The target is a DUF1810 domain-containing protein.

Target sequence: MDDPFDLERFVQAQAGAYDRALAELRAGEKRSHWMWFVFPQVAGLGSSTMAQRYAISGLSEARAYLAHPVLGPRLRACVDAILDIEGRSAHEVFGAPDDLKLRSSLTLFAQASDEPRFTAALARYFGGEEDPRTLARLRDA

Starting nanobody binder, numbered sequentially along the chain: QLQLVESGGGLVQAGGSMRLSCAASRNLKKFFTGWHRQAPGKQRELVAKIFAKVTSYADSVKGRFTISRDNTKNTVYLQMNSLKVEDTAVYYCAAVRYRTGITYWGQGTQVTVSS

Folding the sequences together gives this model.
Amino acid sequence: MDDPFDLERFVQAQAGAYDRALAELRAGEKRSHWMWFVFPQVAGLGSSTMAQRYAISGLSEARAYLAHPVLGPRLRACVDAILDIEGRSAHEVFGAPDDLKLRSSLTLFAQASDEPRFTAALARYFGGEEDPRTLARLRDA
Amino acid sequence: QLQLVESGGGLVQAGGSMRLSCAASRNLKKFFTGWHRQAPGKQRELVAKIFAKVTSYADSVKGRFTISRDNTKNTVYLQMNSLKVEDTAVYYCAAVRYRTGITYWGQGTQVTVSS
């Protein structure tokens, strides 16, 4: 009842994967499958079952995600981990197409928050360019 | 702790140029850095900011001011060209730690543009 967005879906998805995801990011290379639920995107960018399951409906859900006592700190730790990586591009860390999913996710949370870490990661990895597909979805939502 | 010390301010004629420097006491890898200014009787306003080679400028200074950063010298620069009397202000260097949002300020340097 306290979870109008069903953020529990992320908590469950991360339960066996979060520690490994964070360790891989700290090592500078994504090696396993966790992108959809560790760096979630706004709805409408992908058509797969996974993309739809872990899609964020809009800014209200993104803000609730950041305020969530488990998910918020986890996302921040993952963003801080990629900001600590030196000498690697988003493609080298994430591979394709997960590098593009990173840009979309960072754009979403930069729109949901004034916290400088999200815009710092966009600057570090994407020249400060936000994802225009994400911006369009957020304007229409 | 991070200490910031501005230098390079002074008196300049309208149309002239001036370069401000901000020396940091430690490396700036984890910081947004930028320049703010406060004219007499006005609120402090963002002039320019830089992180990871990405820059942003206030509309009033675009095309005239250039921010840059030398991470090997822990120094942030503001090149100010085509100066106007309206640019007269105390200029402050700022650094924002991206994990916490904590902001560190220099003491400011006066820039006076005379006509």
């Amino acid at each position: 009842m306290d979870d109008p967005f069903d953020l529990e879906r992320f908590v469950q998805a991360q339960a066996g994967a979060y520690d490994r995801a964070l360790a891989e990011l700290r090592a500078g290379e994504k090696r396993s499958h966790w992108m959809w639920f560790v760096f979630p995107q706004v709805a409408g960018l992908g058509s797969s079952t996974m993309a739809q399951r872990y899609a964020i409906s809009g800014l209200s859900e993104a803000r609730a995600y950041l305020a969530h006592p488990v998910l918020g700190p986890r996302l921040r730790a993952c963003v801080d981990a990629i900001l600590d990586i030196e000498g690697r591009s988003a493609h080298e860390v994430f591979g394709a197409p997960d590098d593009l999913k990173l840009r979309s996710s960072l754009t979403l949370f930069a729109q949901a928050s004034d916290e400088p870490r999200f815009t710092a990661a966009l600057a570090r990895y994407f020249g400060g360019e936000e994802d225009p597909r994400t911006l369009a979805r957020l304007r229409d939502a | 702790q991070l200490q910031l010390v501005e230098s390079g301010g002074g008196l300049v004629q309208a149309g002239g140029s001036m370069r401000l420097s901000c020396a940091a006491s430690r490396n700036l890898k984890k910081f947004f850095t930028g320049w703010h200014r406060q004219a007499p009787g006005k609120q402090r306003e963002l002039v320019a900011k830089i992180f990871a080679k990405v820059t942003s400028y206030a509309d009033s200074v675009k095309g005239r001011f250039t921010i840059s950063r030398d991470n090997t010298k822990n120094t942030v620069y503001l090149q100010m060209n085509s100066l106007k009397v309206e640019d007269t202000a105390v200029y402050y260097c700022a650094a924002v730690r991206y994990r916490t949002g904590i902001t560190y300020w220099g003491q400011g340097t006066q820039v006076t543009v005379s006509s």

All structures and outcomes here are computed by a model, and none has been measured.

## Mutant 1

Q: What do Lys30His, Phe32Ile, Val54Ile and Tyr98Leu do to the starting binder?

A: Predicted affinity decreases sharply. Originally, binder Phe32 (CDR1) and Tyr98 (CDR3) both cover target Pro116 and Ala120, Val54 (CDR2) lies against target Ala123, Gly127 and Gly128, and Lys30 (CDR1) grazes target Asp84. The mutant cannot be placed reliably, and no single change can be blamed.

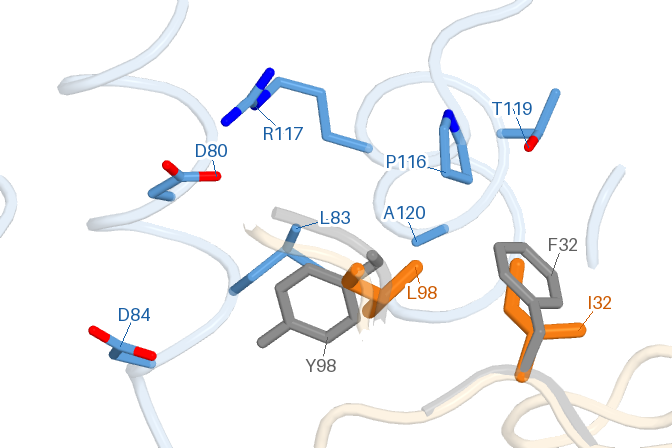
Tyr98Leu and Phe32Ile are overlaid on the earlier pose, with old side chains gray, new ones orange and target residues, including Pro116 and Ala120, blue. In every panel, a dashed line is a polar contact in that particular model; some don't hold up in repeat predictions, and the text doesn't count them.

## Mutant 2

Q: How does the binder respond to Tyr98Phe alone?

A: It is far less likely to bind, by the model. Tyr98 rests on target Leu83, Pro116 and Ala120 and shares a backbone-to-backbone hydrogen bond with target Arg117. Phenylalanine lacks only the hydroxyl, yet no dependable complex emerges, which these contacts do not explain.

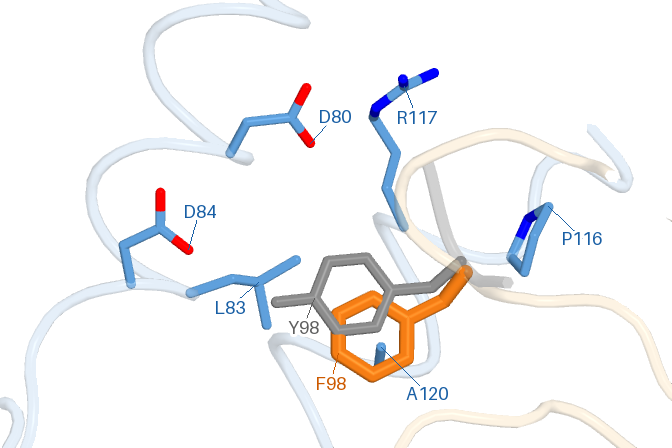
Tyr98Phe is shown with target Leu83, Pro116, Arg117 and Ala120.

## Mutant 3

Q: What about Tyr98Val at the same position?

A: Predicted affinity is about the same, so the starting design remains the running best. The small, branched valine sits against target Arg117 and Ala120, giving up Leu83, Pro116 and the backbone hydrogen bond. Its new packing may offset those losses.

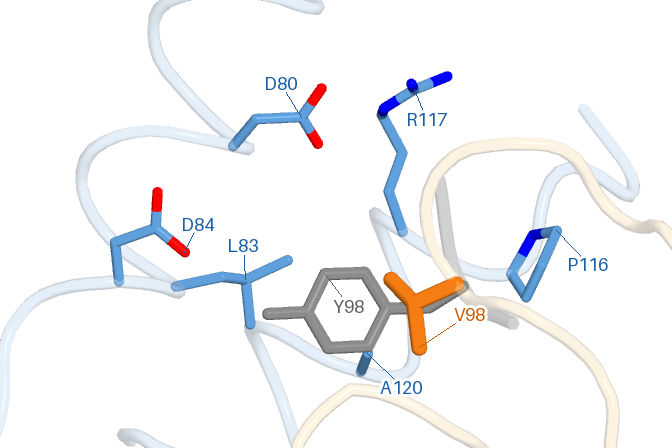
Tyr98Val appears with target Leu83, Pro116, Arg117 and Ala120.

## Mutant 4

Q: What follows from Arg99Ser in the binder's CDR3?

A: Predicted affinity increases, and this becomes the running best. Arginine forms salt bridges with target Asp80 and Asp84, whereas serine keeps only the backbone hydrogen bond to target Arg117. Perhaps the bridges do not repay the cost of desolvating and immobilizing a long, charged side chain.

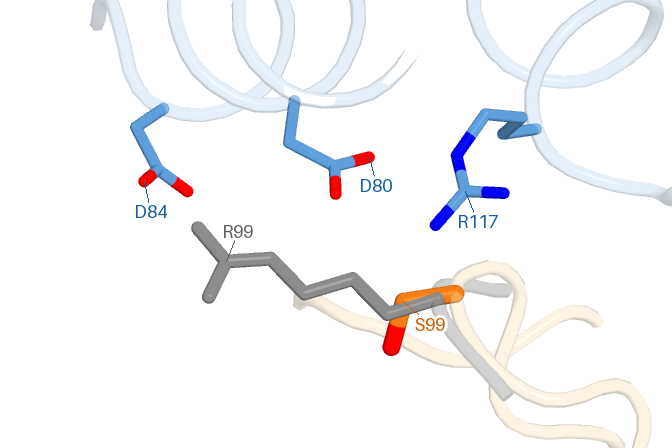
Arg99Ser is drawn with target Asp80, Asp84 and Arg117.

## Mutant 5

Q: With Ser99 in place, what does Gly101Ala do in the same loop?

A: By the model, the mutant is more likely to bind, and the change is kept. Glycine only brushes target Pro116, while alanine settles against it. The added methyl group plausibly suits the nonpolar proline ring and may also steady the loop.

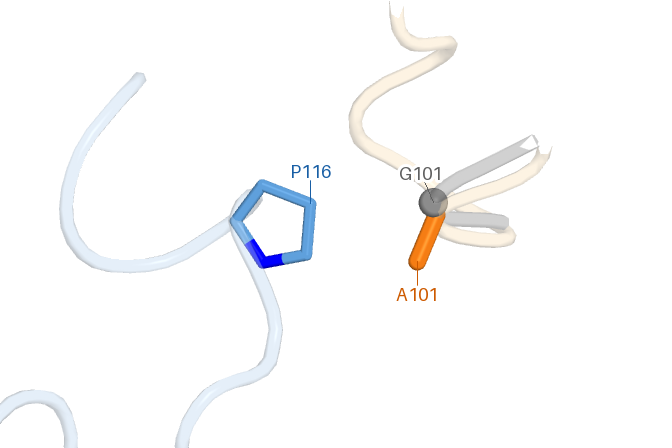
Gly101Ala is shown beside target Pro116.

## Mutant 6

Q: How do Ala52Gly, Val96Ile, Arg97His and Ile102Glu fare together?

A: There is a large decrease in predicted affinity. In the running best, binder Ala52 (CDR2) leans on target Arg124, a contact that glycine loses. In CDR3, positions 96 and 97 still skim target Pro116, and 102 makes no lasting contact. Binder Ser99 gains a hydrogen bond to target Asp80, while binder Tyr98 stops packing against target Arg117. The changes' effects cannot be separated.

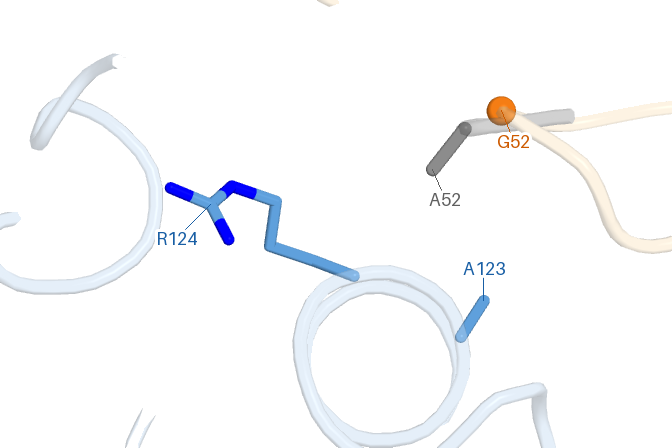
Ala52Gly appears with target Ala123 and Arg124.

## Mutant 7

Q: What does Ala52Asp do by itself?

A: Predicted affinity holds roughly level, and the change is not kept. Aspartate preserves the packing against target Arg124 and adds a salt bridge to it. The cost of stripping water from the charges may cancel their attraction.

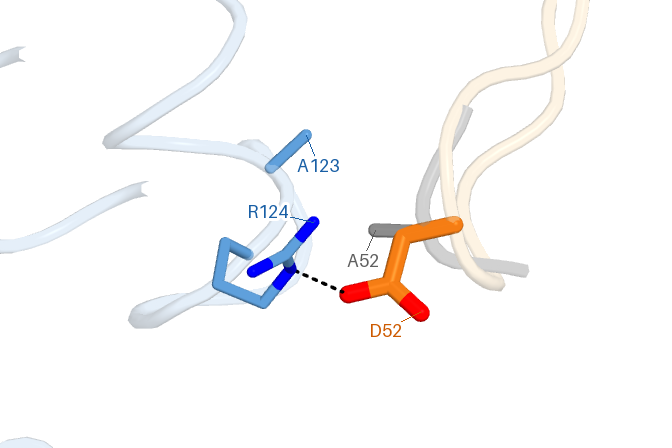
Ala52Asp is drawn with target Ala123 and Arg124.

## Mutant 8

Q: What is the effect of Phe32Ser in the binder's CDR1?

A: Binding becomes much less likely, by the model. The phenyl ring spans Pro116, Thr119 and Ala120 on a target helix, and with serine no trustworthy pose is found. A small polar side chain probably cannot cover this largely nonpolar patch.

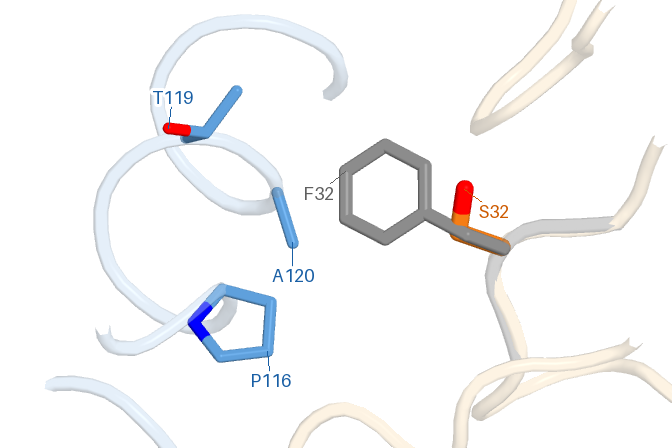
Phe32Ser is overlaid on the earlier pose with target Pro116, Thr119 and Ala120.

## Mutant 9

Q: What happens with Ala52Asp, Lys53Thr, Ala101Ser and Ile102Glu?

A: Predicted affinity decreases. Binder Asp52 meets target Arg124 without a salt bridge this time, and Ser101 lies on target Pro116 as alanine does. Binder positions 53 and 102 have no stable contact before or after, so the contacts leave the decrease unexplained.

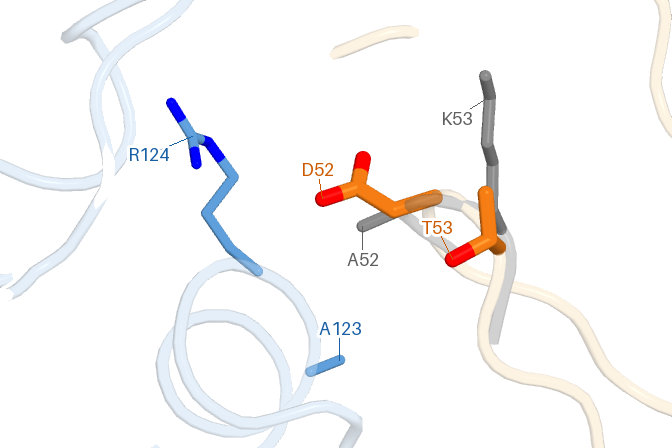
Ala52Asp and Lys53Thr are shown with target Ala123 and Arg124.

## Mutant 10

Q: How does Lys30Phe in CDR1 compare with the running best?

A: The model finds it far less likely to bind and cannot place it with confidence. Lysine only lightly touches target Asp84, but its positive charge may suit that acidic neighbourhood in a way a bulky, neutral ring does not.

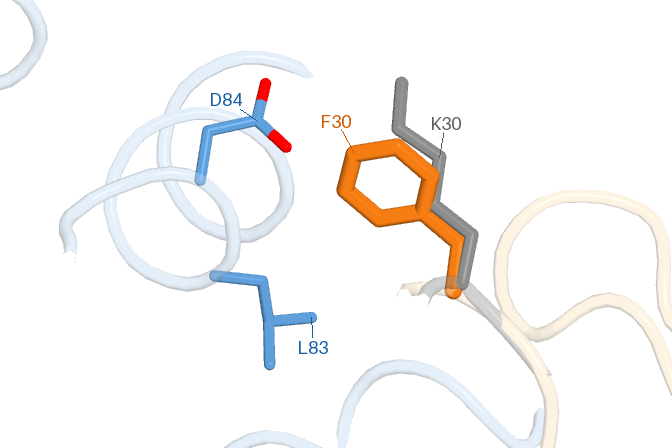
Lys30Phe is overlaid on the earlier pose with target Leu83 and Asp84.

## Mutant 11

Q: What comes of combining Ala52Asp, Val96Thr, Arg97His and Ile102Val?

A: Predicted affinity increases, and all four changes enter the running best. Binder Asp52 adds a salt bridge to its packing against target Arg124. Positions 96 and 97 of the binder still graze target Pro116, and 102 still lacks a steady partner. Binder Ser99 gains a hydrogen bond to target Asp80 and Tyr98 loses its packing against target Arg117, but both shifts also occur in mutant 6. Since Ala52Asp alone makes little difference, the gain seems to need at least one companion change.

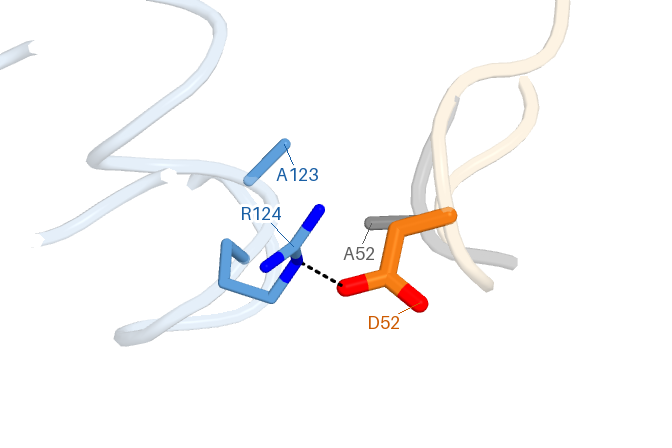
Ala52Asp appears beside target Ala123 and Arg124.

## Mutant 12

Q: On this new background, what does Tyr98Leu do?

A: Predicted affinity decreases steeply. Leucine still reaches target Leu83 and Ala120 but loses Pro116 and the backbone hydrogen bond with Arg117. Binder Phe51 also comes off target Ala123. Being hydrophobic is apparently not enough at position 98.

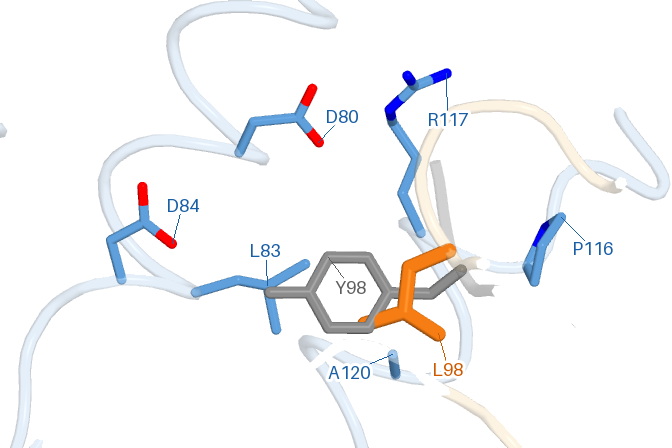
Tyr98Leu is drawn with target Leu83, Pro116, Arg117 and Ala120.

## Mutant 13

Q: How does the binder fare with Phe31Tyr, Thr55Ala, Ser56Asn and Ala101Ser?

A: It is about as likely to bind, by the model, and the running best stands. Binder positions 31, 55 and 56 have no persistent target contact either way, and serine, nearly as small as alanine, stays against target Pro116. Binder Tyr98 regains packing with target Arg117, while Phe51 loses target Ala123.

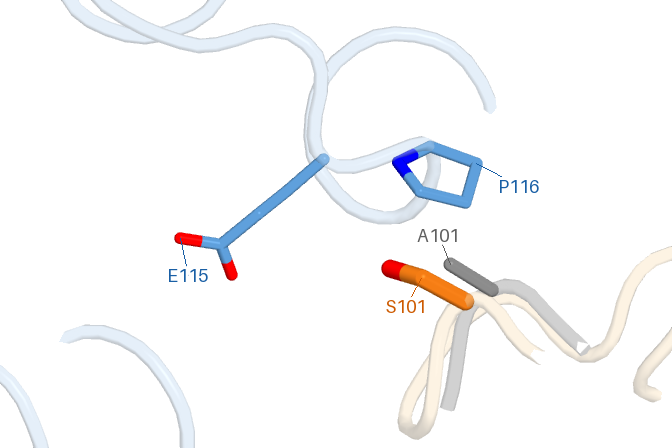
Ala101Ser is shown with target Glu115 and Pro116.

## Mutant 14

Q: What results from Phe32Tyr, Tyr98Leu, Ser99Asp and Ala101Thr?

A: Predicted affinity decreases greatly, and no reliable pose remains. Binder positions 32, 98 and 101 all contact target Pro116 beforehand, and Ser99 hydrogen-bonds to target Asp80, which an aspartate might repel. Tyr98Leu is very costly alone, so the part played by the other changes is unknown.

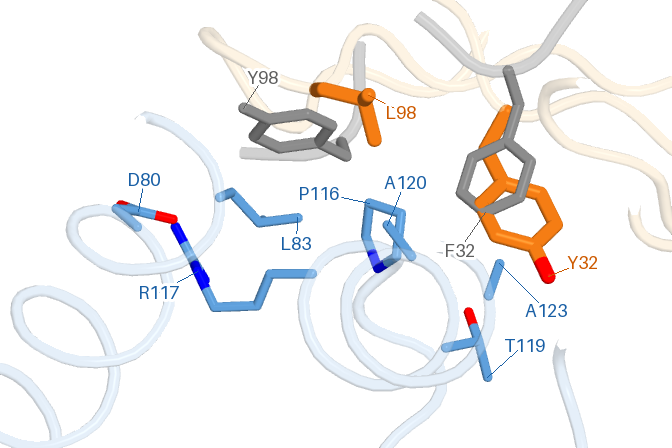
Tyr98Leu and Phe32Tyr appear with target Leu83, Pro116, Thr119 and Ala120.

## Mutant 15

Q: What does Ala101Trp do in the binder's CDR3?

A: This mutant is much less likely to bind, by the model, and its placement is uncertain. Alanine and serine both fit against target Pro116, which suggests that tryptophan's double ring is too large for the space.

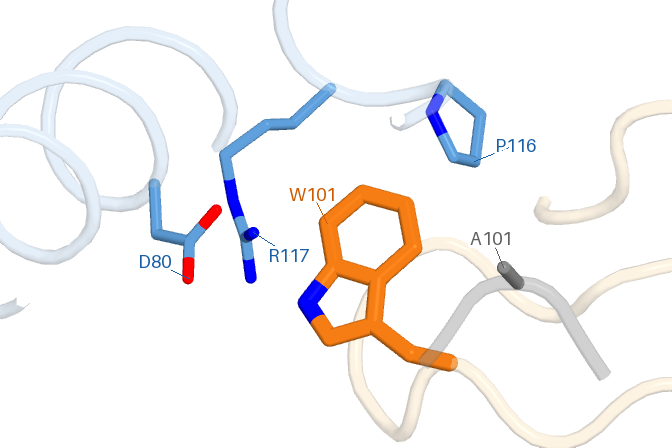
Ala101Trp is drawn with target Asp80, Pro116 and Arg117.

## Mutant 16

Q: How does Tyr98Gln affect the binder?

A: A large decrease in predicted affinity follows. Glutamine retains target Leu83 and the backbone hydrogen bond with Arg117, but leaves Pro116 and Ala120. Its polar amide is probably a poor match for those nonpolar residues.

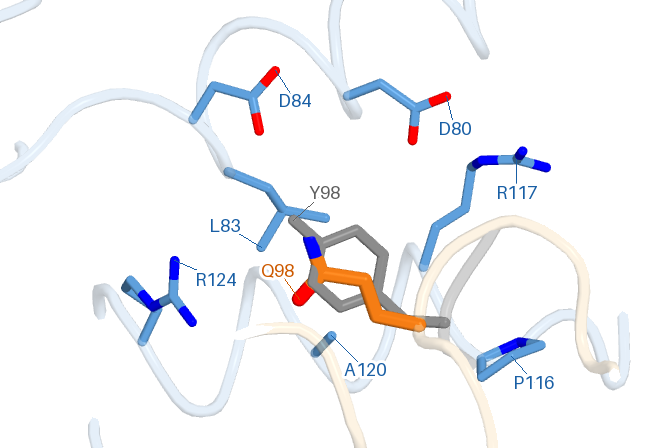
Tyr98Gln is shown with target Leu83, Pro116, Arg117 and Ala120.

## Mutant 17

Q: What happens with Tyr98Lys?

A: By the model, binding is far less likely. With no dependable pose, the new contacts cannot be read. A positive charge may be unwelcome where tyrosine covers target Leu83, Pro116 and Ala120, close to the positive Arg117.

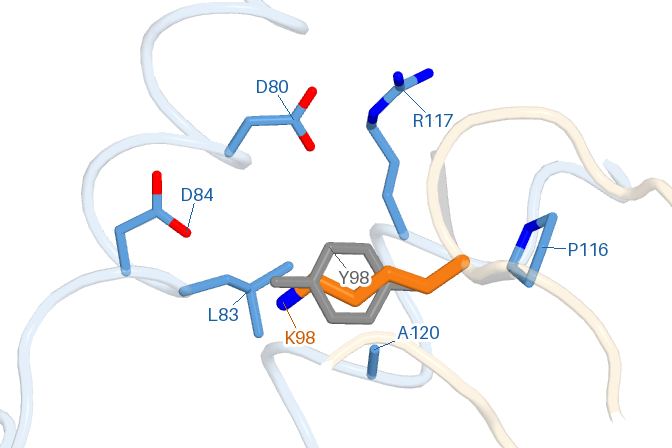
Tyr98Lys is overlaid on the earlier pose with target Leu83, Pro116, Arg117 and Ala120.

## Mutant 18

Q: How does Tyr98Met compare with the running best?

A: Predicted affinity decreases sharply. Methionine keeps target Leu83, Ala120 and the backbone hydrogen bond with Arg117, but misses Pro116. Valine also misses Pro116 in the starting design without a clear penalty, so that loss alone is an incomplete explanation.

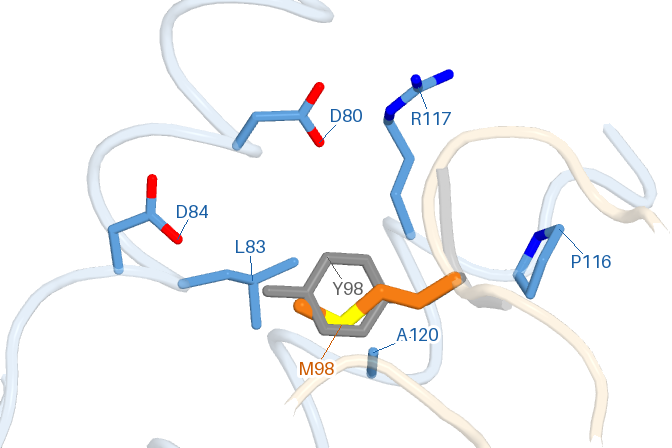
Tyr98Met appears with target Leu83, Pro116, Arg117 and Ala120.

## What this target wants

The overall best is mutant 11, which carries Ala52Asp, Val96Thr, Arg97His, Arg99Ser, Gly101Ala and Ile102Val. Its interface is confidently modelled, and its predicted affinity is far above that of the starting design.

Final sequence: QLQLVESGGGLVQAGGSMRLSCAASRNLKKFFTGWHRQAPGKQRELVAKIFDKVTSYADSVKGRFTISRDNTKNTVYLQMNSLKVEDTAVYYCAATHYSTAVTYWGQGTQVTVSS

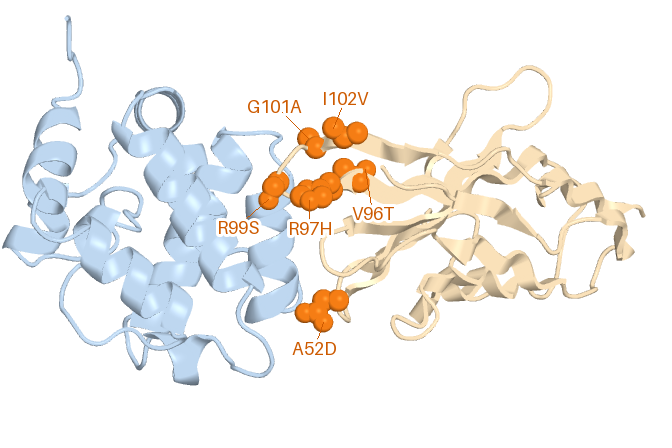
The whole final complex is shown with the target pale blue, the binder pale orange and side chains that differ from the start as orange spheres.

The predictions favor covering the target's helical patch of Leu83, Pro116, Thr119 and Ala120 with binder Phe32 and Tyr98, the latter also bonding through its backbone to target Arg117. Nearby they favor small binder side chains: serine at 99, hydrogen-bonded to target Asp80, and alanine at 101, against target Pro116.

Around this core, the favored design sets nonpolar binder Phe51 and Val54 against target Ala123. It also pairs binder Lys29, Lys30 and Asp52 with the opposite charges of target Glu86, Asp84 and Arg124, respectively, although an extra salt bridge does not by itself guarantee higher predicted affinity.

The predictions argue against serine at binder position 32, phenylalanine at 30 and tryptophan at 101. At 98, phenylalanine, leucine, methionine, glutamine and lysine all greatly decrease predicted affinity. Only valine, tried in the starting design, is about level with tyrosine.